The target was the toxin component of an Actinomycetes toxin-antitoxin system: MRQNLTDDDILYATAWPQWIEPLDEEDPHRELRLGFDPNGRLLEIVVLIFDSGNELVIHAMKARQQYLRLLRNPPLYPK

The starting binder was a nanobody: EVQLVESGGRLVRTGGSLRLSCAASGRTFNIFSMGWFRQAPGKEREVVAAIRWGSGIAWHADFVKGRFTISRDNAKNTVYLQMNSLKPEDTAVYYCAANVLGPGGGITNYWGQGTQVTVSS

The two are predicted to dock like this:
């Protein structure tokens, strides 16, 4: 099934994540967010974070299977 | 640890209004978002509204748009849910929740004990 994600689904998951991870230290920098949409689908979202504090979603999709492991066993101390 | 205390749930008539409050205390520095969820008997818990703590950007579920409004008072570490035009279908236990950043990218969700809202015909 192709991804039929609405802007509203993405907005919720972006605002209510279960996992947040910086992907680089650039300016602006990319931030990974994993969050469930209102229908229970886990989404993989990349947000661009500007020094101003502004955020821009640049990528959103149903989360790849490798990320499901992070939510089942959240690390207390990442490597 | 974050503690959440809801208040304001009560019996109201159809068409009435009600404001729920949720005060957060404890280690609140890392709150990312706060929100309201609800659960009616025999149904799964569902999200009602959420608000980004820093920016104040709010999201509302379609079934409450135009009727419910989430807001916050950062000075009091308190989130509100203004509920207007209440319907019997809104009868549920309403839970406050906090989405808190932990070390290493993890998110911990804290939940209040819930407050009962009952809407009579």
């Amino acid at each position: 099934m192709r991804q039929n994600l609405t802007d509203d689904d993405i907005l919720y998951a972006t605002a209510w994540p279960q996992w947040i991870e910086p992907l680089d230290e650039e300016d602006p920098h990319r931030e990974l967010r994993l969050g469930f949409d209102p229908n229970g689908r886990l989404l993989e979202i990349v947000v661009l974070i500007f020094d101003s504090g502004n955020e821009l979603v640049i990528h959103a999709m149903k989360a790849r299977q490798q990320y499901l492991r992070l939510l089942r066993n959240p690390p207390l101390y990442p490597k | 640890e974050v503690q959440l205390v809801e208040s304001g749930g009560r019996l109201v008539r159809t068409g009435g209004s009600l404001r729920l409050s949720c005060a957060a205390s404890g280690r609140t520095f890392n709150i990312f978002s706060m929100g309201w969820f609800r659960q009616a008997p025999g149904k799964e818990r569902e999200v009602v509204a959420a608000i980004r703590w820093g920016s104040g950007i709010a999201w509302h579920a379609d079934f409450v748009k135009g009727r419910f409004t989430i807001s916050r008072d950062n000075a009091k570490n308190t989130v509100y849910l203004q509920m207007n035009s209440l319907k019997p279908e809104d009868t549920a236990v309403y839970y406050c929740a906090a989405n808190v950043l932990g070390p290493g990218g993890g998110i911990t969700n804290y939940w209040g004990q819930g407050t009962q809202v009952t809407v009579s015909s």

The site spanned helical target residues from D8 to A15, loop residues W16 and P17, and strand residues including Q18, I20, R33 and E55. The nanobody's CDR3 lay along W16 to I20, CDR1 sat beside A15 and W16, and CDR2 and the framework covered the helical part. Numbering is sequential along each chain and follows no antibody scheme. All structures and binding outcomes here were computer predictions, not measurements.

## Design 1: F32W and S33I

Once F32W and S33I were introduced in CDR1, predicted binding weakened. Binder F32 had rested against target P17, I20 and R33, while S33 touched W16 and hydrogen-bonded to the A15 backbone. Isoleucine lacks serine's hydroxyl, and both new residues were bulkier, but no reliable pose showed which mattered. The starting design was kept.

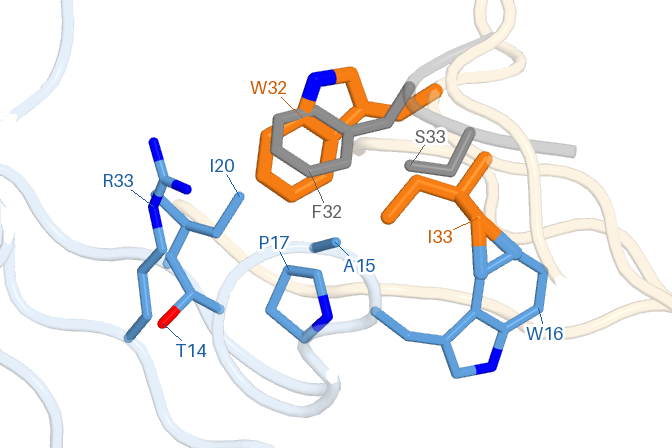
F32W and S33I near target A15, W16, P17, I20 and R33, with old side chains gray, new ones orange and target residues blue. These views use one predicted model apiece and draw its polar contacts as dashes; the text follows the consensus of the predictions, so the two can differ.

## Design 2: G35V and I107F

The verdict on G35V with I107F was essentially unchanged predicted binding, and neither was kept. In CDR3, F107 retained isoleucine's contacts with target P17, Q18 and I20 and added W19, but exchanged its backbone hydrogen bond to Q18 for one to N73. In CDR1, V35 met target Y77, whereas glycine had only grazed W16. The pose shifted, and gains may have been offset by losses such as binder F37's contact with target W16.

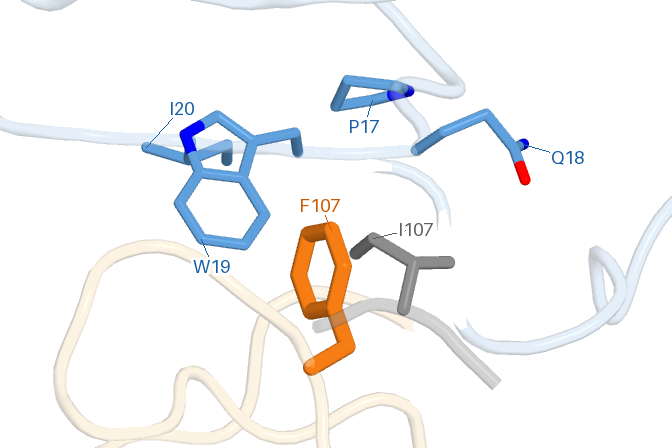
I107F beside target P17, Q18, W19 and I20.

## Design 3: G35A and I107N

What G35A and I107N did was sharply reduce predicted binding. The complex could not be placed with confidence. Polar asparagine probably suited the nonpolar surfaces of target P17 and I20 less well than isoleucine had, although the alanine near target W16 may have contributed.

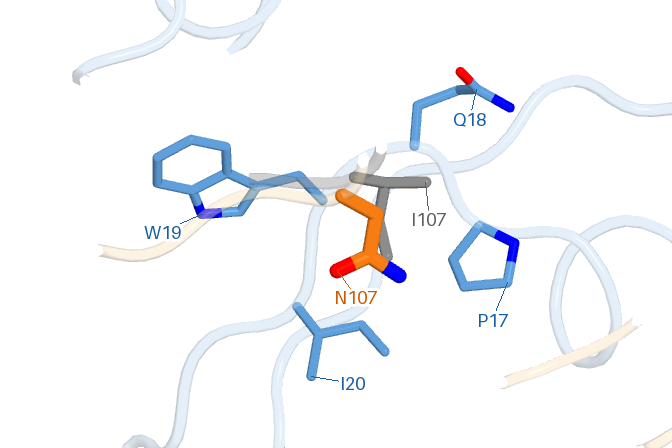
I107N overlaid on the earlier pose, with target P17 through I20.

## Design 4: S33N and N99V

For S33N with N99V, the predicted consequence was a large loss of binding, with no dependable pose. Binder S33 and CDR3's N99 had both touched target W16 while hydrogen-bonding to the backbone on either side, at A15 and P17. Valine's side chain cannot make such a bond, and asparagine may have been too long to substitute for serine.

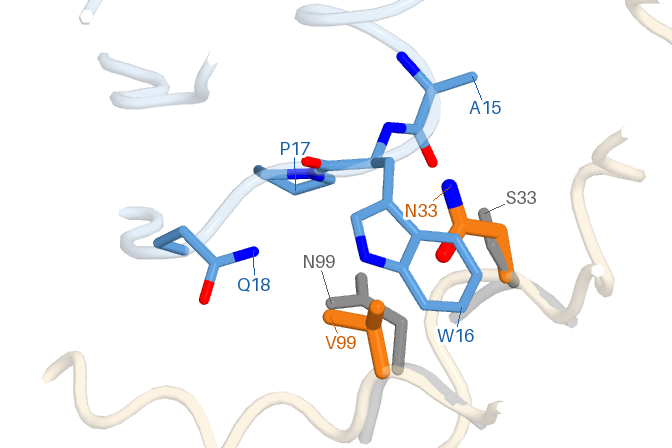
S33N and N99V overlaid on the earlier pose, with target A15 through Q18.

## Design 5: W59I and N109F

With W59I and N109F in place, the nanobody became a far weaker predicted binder, its pose uncertain. W59 in CDR2 had covered target D8, L11, Y12 and P38 and hydrogen-bonded to D8, while N109 in CDR3 had bonded to target Q18. Neither new side chain can hydrogen-bond, and isoleucine presumably covered less of the helix.

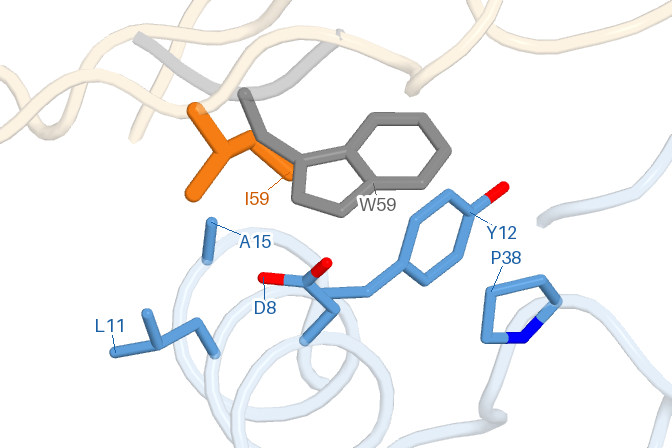
W59I near target D8, L11, Y12 and P38.

## Design 6: A98L and N109I

The computed verdict on A98L with N109I was greatly reduced binding. In CDR3, A98 had only brushed target W16, and N109 had hydrogen-bonded to Q18. Crowding by leucine or loss of the amide could have been responsible, but there was no trustworthy pose to distinguish them.

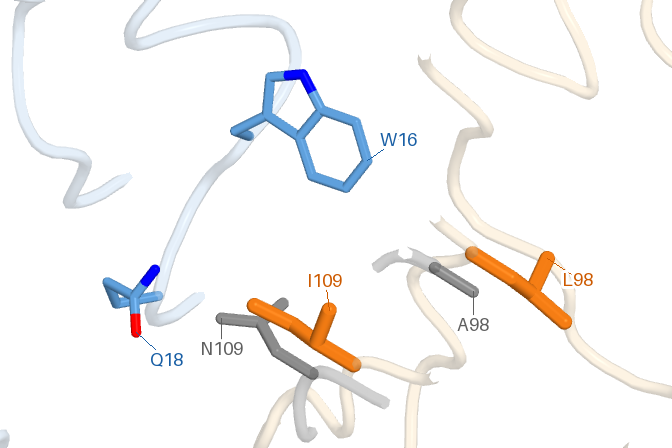
A98L and N109I beside target W16 and Q18.

## Design 7: M34L and N99Y

What M34L and N99Y did was cut predicted binding steeply, leaving the pose unresolved. M34 in CDR1 had scarcely reached target W16. Suspicion fell more on position 99, where a large ring replaced the compact amide bonded to the target P17 backbone, though M34L was not cleared.

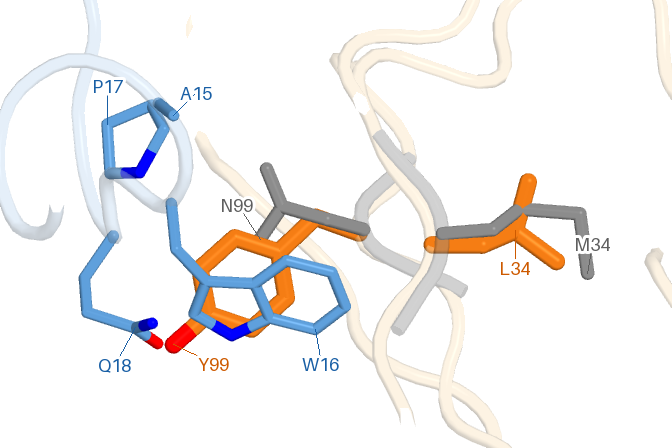
M34L and N99Y overlaid on the earlier pose, with target A15 through Q18.

## Design 8: R52L and N99Y

The consequence of R52L with N99Y was a large predicted loss of binding, again without a reliable pose. R52 in CDR2 had touched target A15 and formed a salt bridge with E55, while lying near the like-charged R33. Leucine removed both attraction and repulsion, but the recurrence of N99Y made its effect hard to judge.

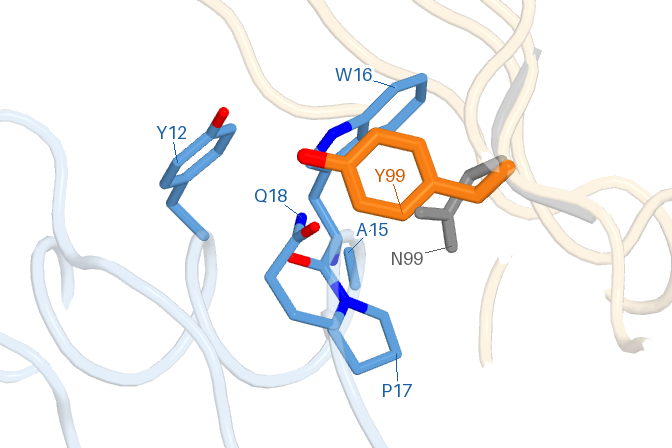
N99Y overlaid on the earlier pose, near target A15, W16, P17 and Q18.

## Design 9: G104M and N109D

Once G104M and N109D entered CDR3, predicted binding became much weaker and the pose uncertain. Binder G104 had barely reached target W19, and methionine may have restricted the loop. Aspartate resembles asparagine but is charged and lacks its hydrogen-bond donor, which may have disrupted the bond to target Q18.

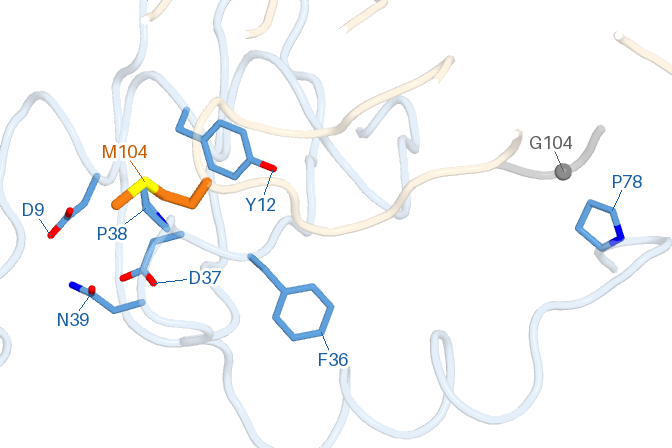
G104M overlaid on the earlier pose, with target residues including D9, Y12 and P38.

## Design 10: R52H and G105Y

The verdict on R52H with G105Y was reduced predicted binding, and no firm pose emerged. Shorter, mostly neutral histidine was unlikely to preserve the salt bridge to target E55. G105 in CDR3 had paired backbone to backbone with target I20, an arrangement that may have needed glycine's flexibility.

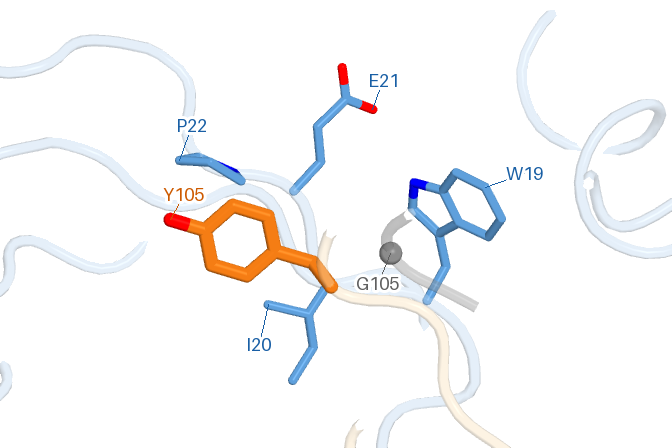
G105Y overlaid on the earlier pose, with target W19, I20, E21 and P22.

## Design 11: G105L and G106R

What G105L and G106R did was lower predicted binding, so the starting sequence remained the best design so far. Binder G105 had bonded to target I20, and G106 had skimmed Q18 and W19. Adding side chains may have distorted this stretch of CDR3, although the new arrangement could not be established.

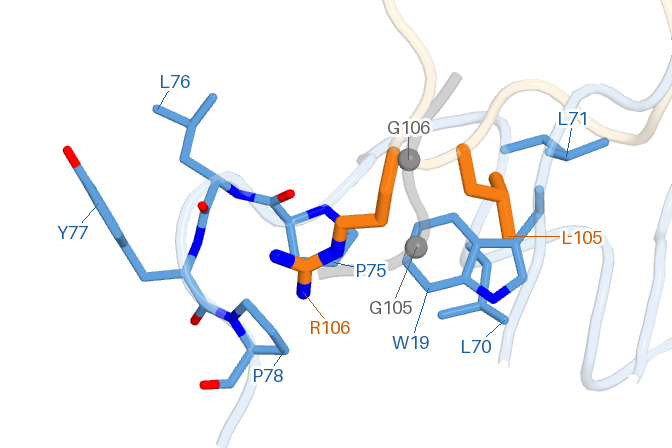
G105L and G106R overlaid on the earlier pose, with target residues including W19, L70 and Y77.

## Design 12: G54S and I107L

For G54S with I107L, the predicted consequence was a gain in binding. Binder L107 kept the contacts with target P17, Q18 and I20 and added W19. Unlike F107 earlier, it also preserved the backbone bond to Q18. Position 54 in CDR2 made no lasting target contact before or after, so leucine was the likelier contributor, though it was not tested alone.

Elsewhere, target W16 gained packing from binder A50 and a hydrogen bond from N109, while binder R52 lost its contact with A15 and W59 its bond to D8. Both replacements were carried forward.

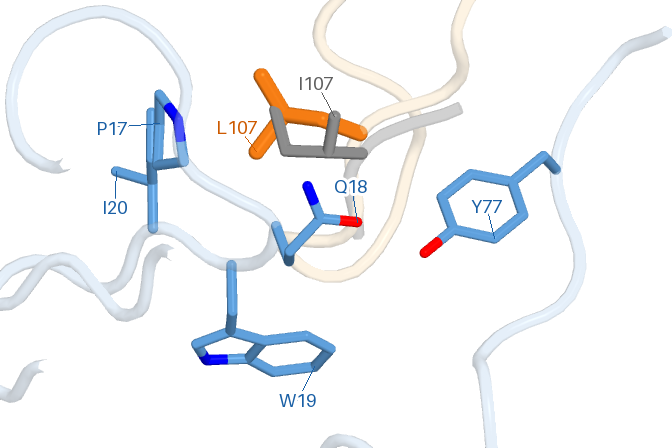
I107L beside target P17, Q18, W19, I20 and Y77.

## Design 13: S33G and N99T

Once S33G and N99T were added, predicted binding fell far below that of design 12, with no credible pose. Glycine removed the hydroxyl bonded to target A15, and threonine may have been too short to reach the P17 backbone. Both could also have loosened the packing around target W16.

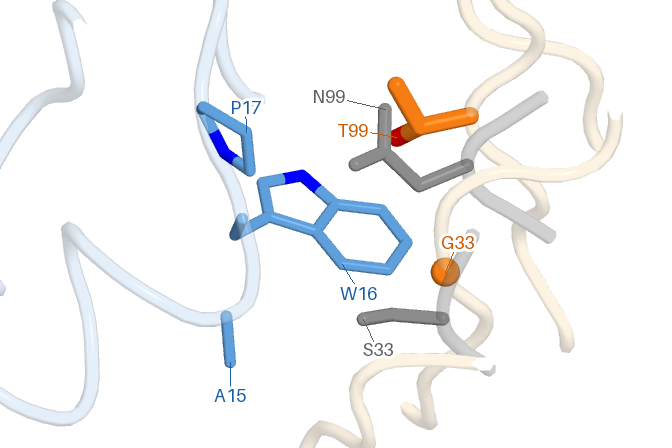
S33G and N99T beside target A15, W16 and P17.

## Design 14: F32H and R52I

The verdict on F32H with R52I was greatly improved predicted binding over design 12. Binder H32 kept a ring against target P17, I20 and R33, gave up phenylalanine's contact with A15, and added a hydrogen bond to the T14 backbone. Binder I52 lost the salt bridge to target E55 but packed against T14, A15 and E55, and no longer placed a positive charge near R33. Binder W59 also regained its bond to target D8.

The new bonds, added packing and relief of repulsion could each have helped. Both replacements were kept, making this the best design so far.

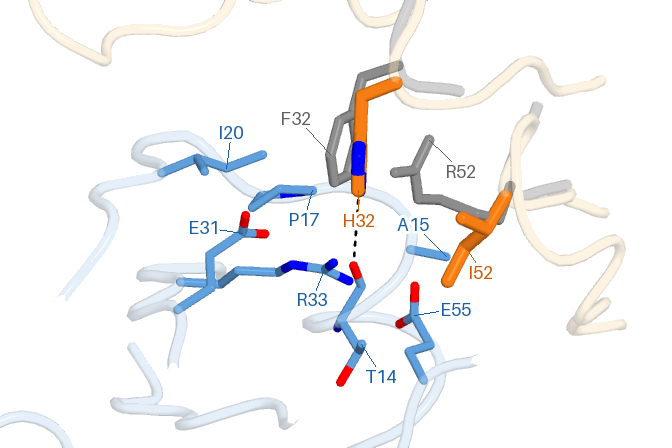
F32H and R52I among target T14, A15, P17, I20, R33 and E55.

## Design 15: G35P and G105I

What G35P and G105I did was greatly reduce predicted binding relative to design 14, leaving the pose in doubt. Proline may have distorted the binder backbone near target W16, while branched isoleucine may have hindered the backbone pairing with target I20.

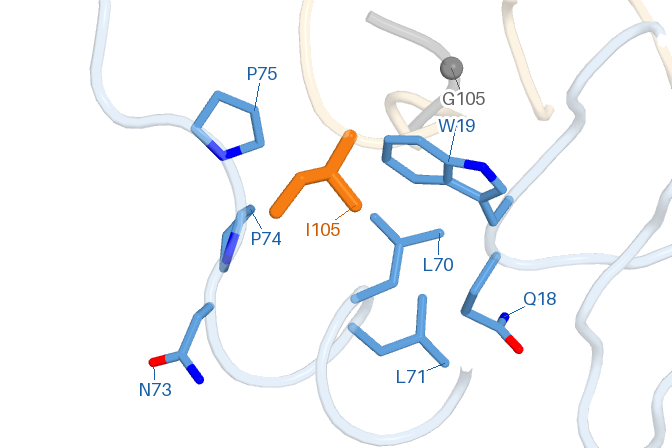
G105I overlaid on the earlier pose, with target residues including Q18, W19 and N73.

## Design 16: H32L and S55K

The consequence of H32L with S55K was a large predicted loss of binding, and neither was kept. Leucine could not reproduce histidine's hydrogen bond to target T14. S55 in CDR2 had touched target E55, where lysine might have offered attraction but needed more room. Without a reliable pose, the cause stayed open.

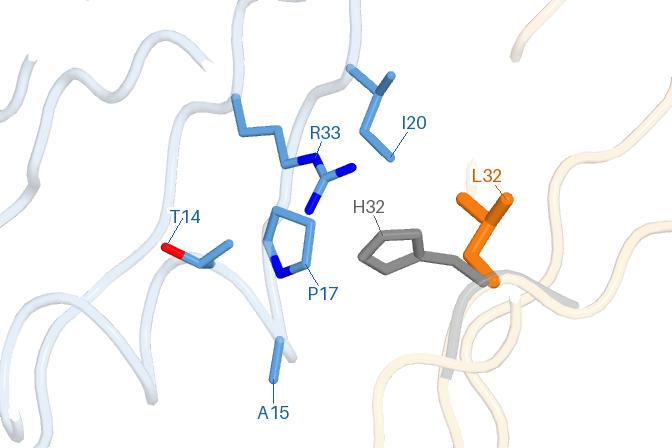
H32L overlaid on the earlier pose, with target T14, P17, I20 and R33.

## What the predictions favored

Design 14, carrying F32H, R52I, G54S and I107L, was the best overall, with far better predicted binding than the start: EVQLVESGGRLVRTGGSLRLSCAASGRTFNIHSMGWFRQAPGKEREVVAAIIWSSGIAWHADFVKGRFTISRDNAKNTVYLQMNSLKPEDTAVYYCAANVLGPGGGLTNYWGQGTQVTVSS

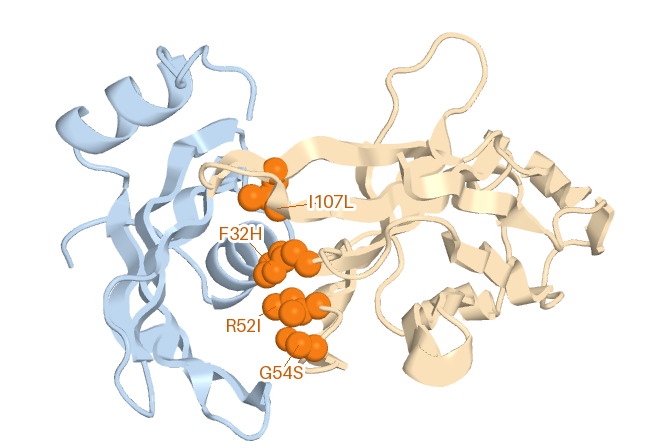
The final complex, with the target pale blue, the binder pale orange and the side chains changed from the start as orange spheres.

The modelled interface centered on target W16, surrounded by binder S33, F37, A50, A97, N99 and N109. On one side, binder G105 and L107 paired with the target strand at I20 and Q18. On the other, binder W59 covered target D8, L11 and Y12, supported by V47 against Y12 and a salt bridge from K65 to D8.

Because replacements always came in pairs, preferences at single positions remained inferences. The predictions favored compact polar side chains that reached the target backbone: histidine at binder position 32, serine at 33 and asparagine at 99. They also favored aliphatic packing from I52 and L107, a broad aromatic ring at 59, an amide at 109 and glycine at 105. They argued against a polar residue at 107 and, most consistently, against replacing S33, N99, G105 or N109, since every design that did so had weaker predicted binding.